# Shaping a minibinder against a DUF4873 protein

Our target is a DUF4873 domain-containing protein from Mycobacteriaceae.

Target sequence: MSDIYDGPATVHIGEYECTLRVRLAGHINPIDGRYHWQGTVFGELPGGVKPPQQITVTIGDNHAQARIVERPPQGGYSVAGVGAPPFALGTVA

Starting minibinder: SSMSLYEAMMFILEFRRKNASREGIEELERIIYRIIDMVKSPELRRMYRIYLWSSYMAFEEDVEEAEAAAANNQ

Co-folded model of the target and the binder:
Amino acid sequence: MSDIYDGPATVHIGEYECTLRVRLAGHINPIDGRYHWQGTVFGELPGGVKPPQQITVTIGDNHAQARIVERPPQGGYSVAGVGAPPFALGTVA
Amino acid sequence: SSMSLYEAMMFILEFRRKNASREGIEELERIIYRIIDMVKSPELRRMYRIYLWSSYMAFEEDVEEAEAAAANNQ
């Protein structure tokens, strides 16, 4: 199983904060050797979202910066980040 | 056709090495908009958005780390 999280997260955008479902996954990108993570924030964020839009994603005690990079036609928001993700990396061997 | 995603990420990696500054960050943002705009396929453009903007964030972190390392090297 790859690194994946599907569950609630707190999204900070501008002066707003809300809890939404997210589905996030990540991997080490061999080109730059960095951990890249991406996925979907489901539901509606307050205010106008204009990609690329910086946000902070918090899951439990962990938070990480991300960017909303697209608003897909089926709804939700595509997000991307780099470095330590807001979800726990796989601990199962 | 347009630059491959691999070539775009390699470009960003090289740009990072040569332009590690706040001015470089602003210039790379403009370059990324241009690269994404040249990609015709909506599905491919989404992948470019995901990986190029995360690579931009990696560059921002590199600049911050370089500045912190310079200060910490005192």

Every structure and outcome here is a computer prediction, and none has been measured.

## The contacts with target Ile31, Pro52, Arg34 and Arg67

We begin with p.Met9Tyr + p.Asp62Asn. Met9, in the binder's first helix, rests against target Ile31, while Asp62, in the third, forms a salt bridge with target Arg34. Predicted affinity decreases sharply, and the model cannot place the binder reliably. The bulky ring or the lost charge could be responsible.

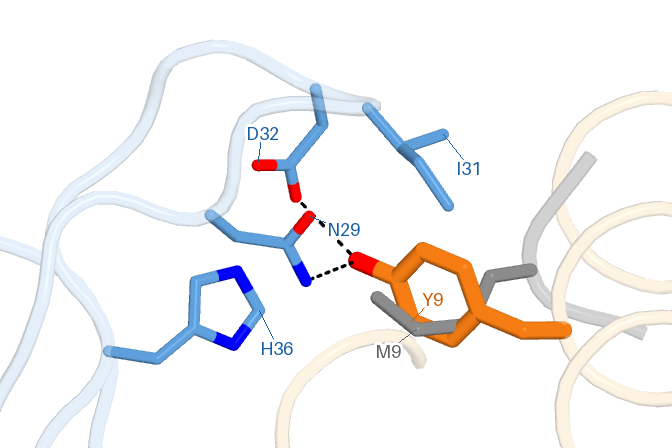
Here is p.Met9Tyr near target Asn29, Ile31, Asp32 and His36, with the old side chain gray, the new one orange and the target's residues blue. Dashes in these pictures mark polar contacts in a single prediction; the discussion ignores those that don't recur across predictions.

Next comes p.Tyr33Phe + p.Glu60Gln. Tyr33, in the second helix, lies against target Pro52, and Glu60, in the third, pairs with target Arg67. This is a much poorer predicted binder, with no dependable placement. Losing a salt bridge seems costlier than losing a hydroxyl, but the two are confounded.

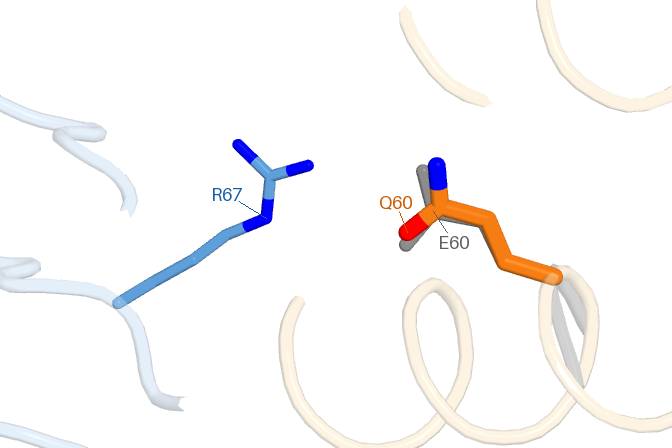
We see p.Glu60Gln beside target Arg67, overlaid on the earlier design's pose.

With p.Glu60Gln + p.Glu61Ser, we replace the acids that pair with target Arg67 and Arg34, respectively. The calculation strongly disfavors the design, and its position is uncertain. Neutral side chains probably cannot hold these arginines as carboxylates do.

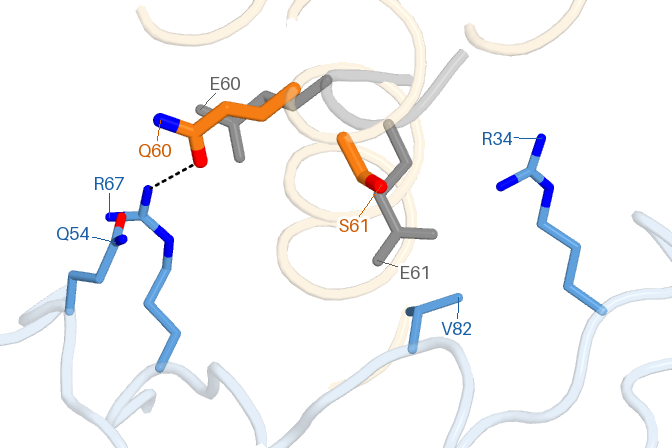
This view shows p.Glu60Gln + p.Glu61Ser with target Arg34, Gln54, Arg67 and Val82.

Now take p.Tyr33Ile alone, replacing the ring that meets target Pro52. Predicted affinity is essentially unchanged, so the starting design remains the running best. Isoleucine makes no lasting contact with the target, which suggests that the ring contributes little.

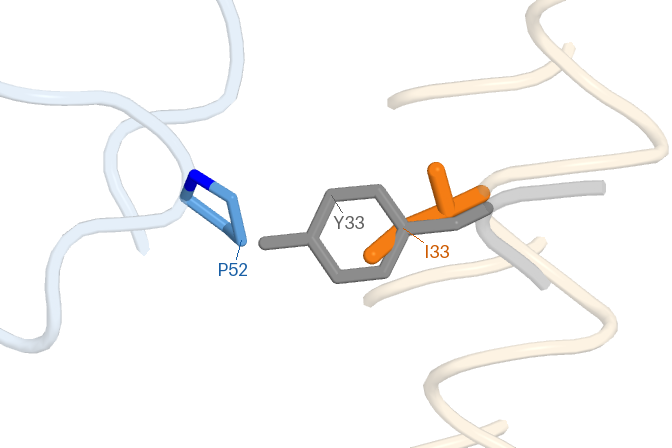
Here p.Tyr33Ile appears with target Pro52.

In p.Tyr56Ala + p.Glu60Arg, both original residues engage target Arg67, the tyrosine by packing and the glutamate by charge. Predicted affinity decreases steeply, and no trustworthy complex emerges. Arginine facing arginine should repel, although the missing ring may also matter.

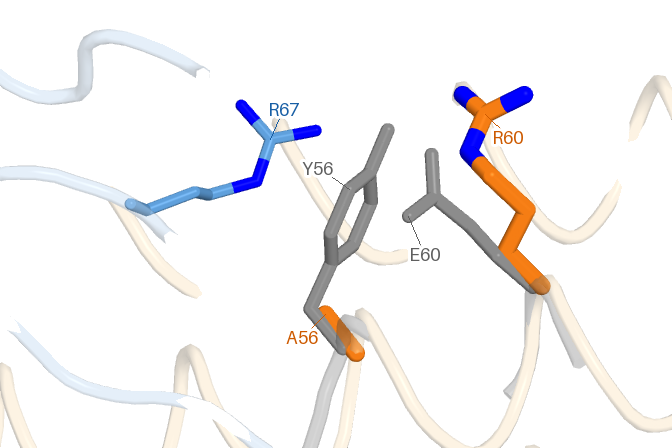
We see p.Tyr56Ala + p.Glu60Arg around target Arg67, laid onto the earlier pose.

## The third helix and the neighboring positions

Consider p.Ala58Gly, which removes a third-helix methyl group that touches target Val82. The design is heavily disfavored by the calculation and has no reliable docking position. Glycine probably costs both a snug hydrophobic contact and some helix stability.

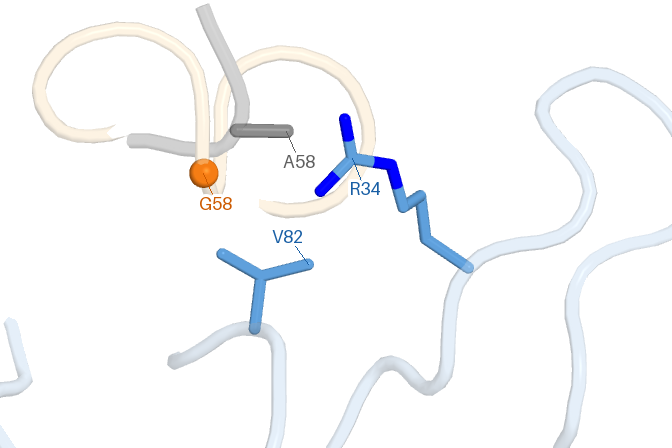
This overlay on the earlier pose shows p.Ala58Gly near target Arg34 and Val82.

We turn to p.Tyr33Arg + p.Tyr51Asn. Tyr33 contacts target Pro52, while Tyr51, in the third helix, both leans on target His27 and hydrogen-bonds to it. Predicted affinity increases, and this becomes the running best. Arg33 only grazes target Pro52, and Asn51 just reaches target Asn29. Binder Met10 also loses touch with target Ile31, and binder Ser54 with target Gly81. These thinner contacts do not explain the gain, and we cannot credit either replacement alone.

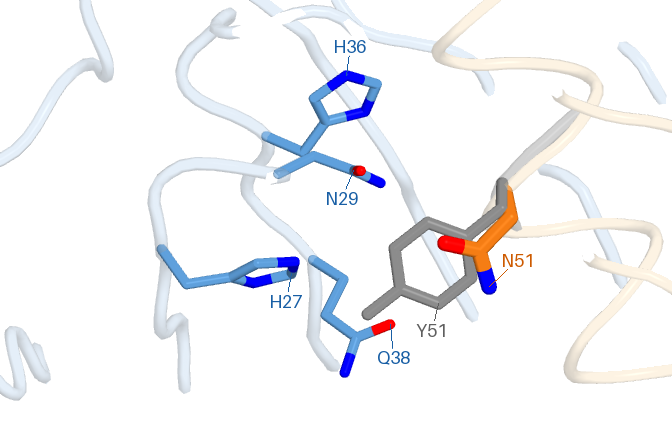
Here p.Tyr51Asn is drawn among target His27, Asn29, His36 and Gln38.

Then we have p.Ala20Leu, at a loop position with no persistent target contact. It is a better predicted binder and takes over as the running best. Leucine stays clear of the target too, so any benefit is presumably indirect, perhaps through the binder's own packing.

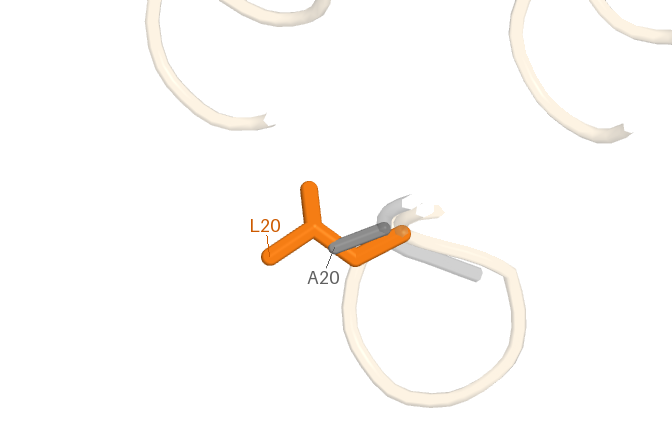
This is p.Ala20Leu, with no target residue near enough to draw.

With p.Arg33Glu, we reverse the charge of the side chain that brushes target Pro52. Predicted affinity decreases greatly. Glu33 has no stable contact with the target, and binder Leu13 comes away from target Asp32. Since isoleucine is tolerated without a contact here, the negative charge is a likelier cause than the lost touch.

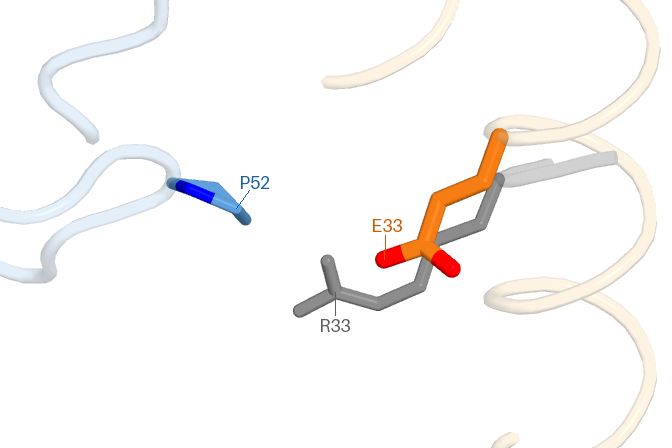
We see p.Arg33Glu alongside target Pro52.

Next is p.Arg33Thr + p.Ala58Arg, altering the light contact with target Pro52 and the methyl against target Val82. The calculation disfavors it by a wide margin and finds no convincing placement. A long cation may crowd the alanine's site and repel target Arg34, though threonine could share the blame.

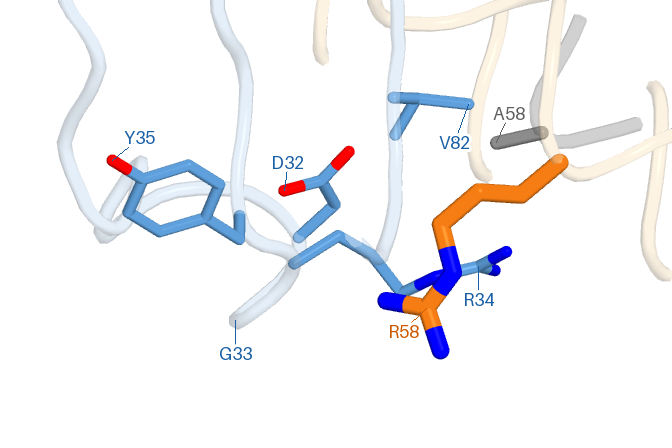
Laid onto the earlier pose, p.Ala58Arg appears with target Asp32, Gly33, Arg34, Tyr35 and Val82.

Now comes p.Arg49Gln + p.Asp62Pro, both in the third helix. Arg49 lies against target Val69 and pairs with target Glu70, while Asp62 pairs with target Arg34. We get a far poorer predicted binder, whose position is unresolved. Both salt bridges lose their charged binder partner, and proline may distort the helix as well.

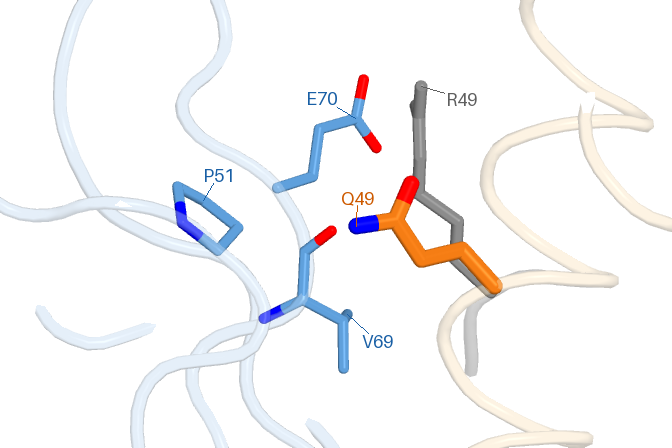
Here is p.Arg49Gln, superimposed on the earlier pose, with target Pro51, Val69 and Glu70.

We return to the alanine against target Val82 with p.Ala58Pro. Predicted affinity decreases drastically, leaving no credible complex. Proline lacks the backbone amide hydrogen that a helix needs, so it probably disrupts the binder's main contact surface.

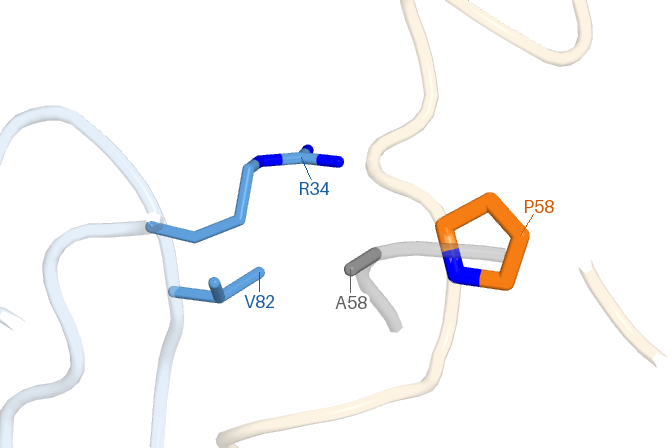
This overlay on the earlier pose places p.Ala58Pro by target Arg34 and Val82.

## Along the target's charged residues

Take p.Tyr56Leu + p.Glu65Arg, again in the third helix. Tyr56 rests on target Arg67, and Glu65 has no regular partner on the target. The calculation favors this design, making it the running best. Leu56 only skims target Arg67, while Arg65 sits near the like charge of target Arg34. Neither contact accounts for the gain, but the ring at 56 appears dispensable.

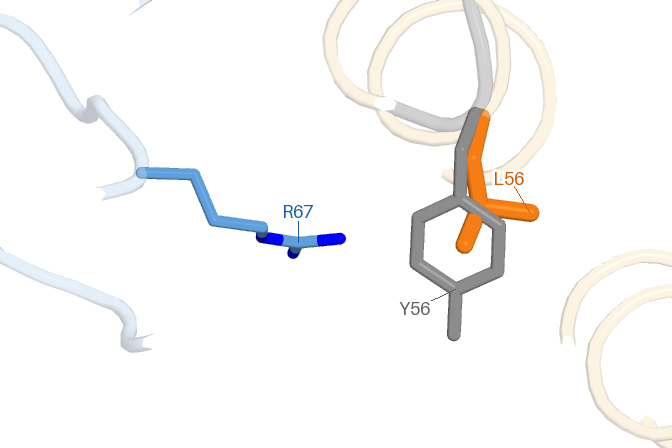
We see p.Tyr56Leu next to target Arg67.

Now p.Glu60Lys changes only the residue that forms a salt bridge with target Arg67. It is a much poorer predicted binder, and the model cannot settle on a placement. Attraction presumably turns to repulsion. Together with the glutamine and arginine designs, this points to a need for negative charge here.

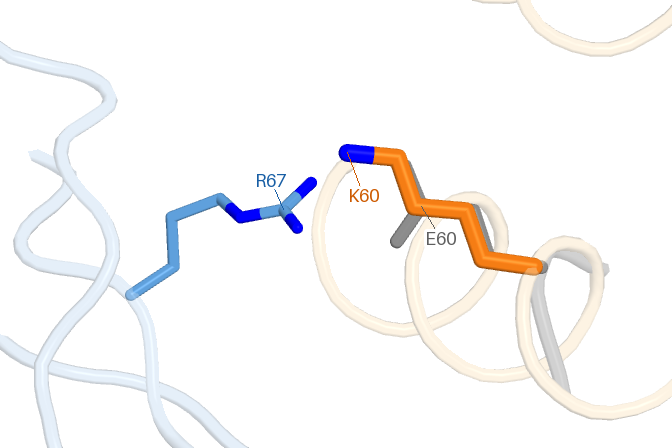
Here p.Glu60Lys is set onto the earlier pose beside target Arg67.

In p.Leu44Glu + p.Arg49Lys, third-helix Leu44 has no sustained target contact, whereas Arg49 touches target Val69 and pairs with target Glu70. Predicted affinity holds about level, and we keep the running best. Glu44 stays off the target, and Lys49 retains the Val69 contact without the salt bridge. That bridge may be optional if a long, positive side chain remains.

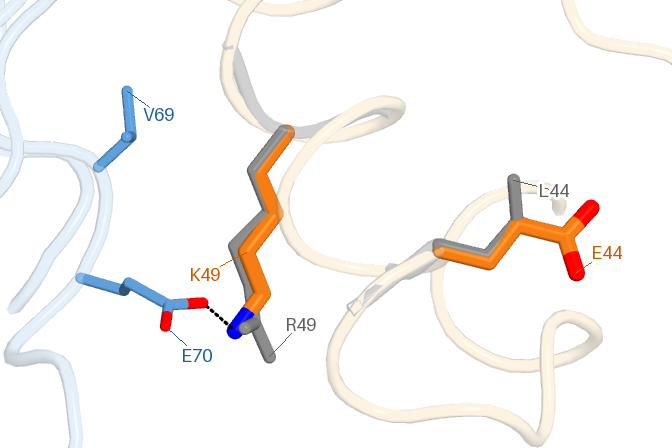
This view shows p.Leu44Glu + p.Arg49Lys with target Val69 and Glu70.

## The first helix and the target's Ile31 loop

Consider p.Met9Thr + p.Met10Tyr. In the running best, both methionines touch target Ile31, and Met9 also reaches target Asn29. The design is strongly disfavored by the calculation. Thr9 keeps only the Ile31 contact, and Tyr10 holds none. Flexible methionines probably wrap this hydrophobic side chain better than a short branch and a rigid ring do.

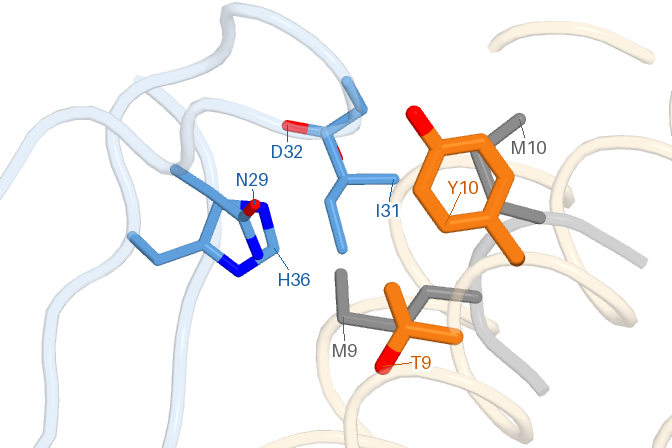
We see p.Met9Thr + p.Met10Tyr near target Asn29, Ile31, Asp32 and His36.

With p.Leu13Asn + p.Ala58Glu, we replace a first-helix leucine lying against target Ile31 and Asp32, and the alanine against target Val82. Predicted affinity decreases severely, and the binder's location is uncertain. Both replacements put polar groups into nonpolar contacts, so either could be responsible.

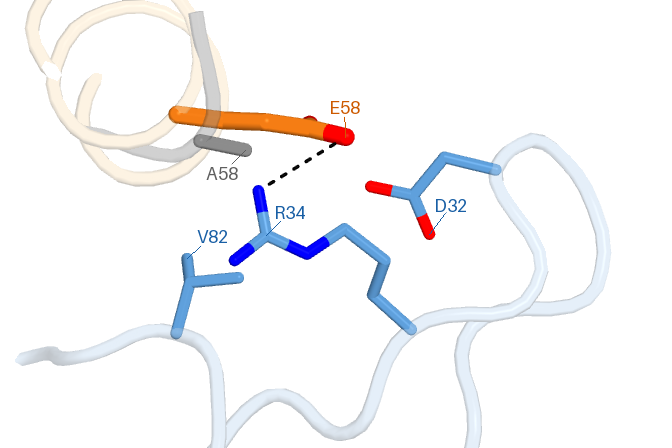
Here p.Ala58Glu is shown with target Asp32, Arg34 and Val82.

## The interface as a whole

The overall best design carries p.Ala20Leu + p.Tyr33Arg + p.Tyr51Asn + p.Tyr56Leu + p.Glu65Arg. It is a far better predicted binder than the starting design, and its interface is modelled with confidence.

Its sequence: SSMSLYEAMMFILEFRRKNLSREGIEELERIIRRIIDMVKSPELRRMYRINLWSSLMAFEEDVERAEAAAANNQ

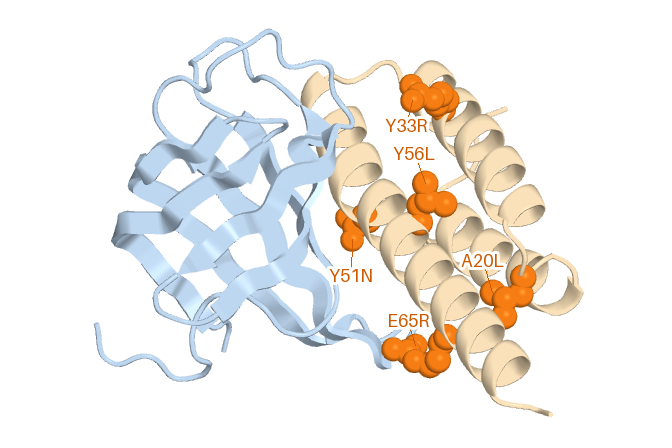
The whole final complex shows the target in pale blue, the binder in pale orange and the side chains that differ from the start as orange spheres.

So what does this target want? The predictions favor hydrophobic side chains around its Ile31, supplied here by binder Tyr6, Met9, Met10 and Leu13. They also favor an intact third helix across its strands. There, binder Ile50 meets target Gln38, Trp53 covers target Pro52 and Val69, Ser54 hydrogen-bonds to target His36, and Met57 spans target Gln65 to Arg67 and Gly81. Those four positions and Tyr6 are never varied, so their roles rest on the modelled structure alone.

The clearest preferences are for binder Ala58, small and helix-friendly against target Val82, and Glu60, negatively charged opposite target Arg67. An acid at binder position 62 facing target Arg34 also looks useful, though it is never tested alone. Binder Arg46 and Arg49 pair with target Glu70, and lysine appears acceptable at 49.

The calculations argue against glycine or proline at binder position 58, and probably large charged residues there too. They also disfavor a positive charge at 60, glutamate at 33, and probably short polar residues in the first helix's hydrophobic patch. The tyrosines at 33, 51 and 56 can go, and the predicted gains come without any obvious new attraction to the target.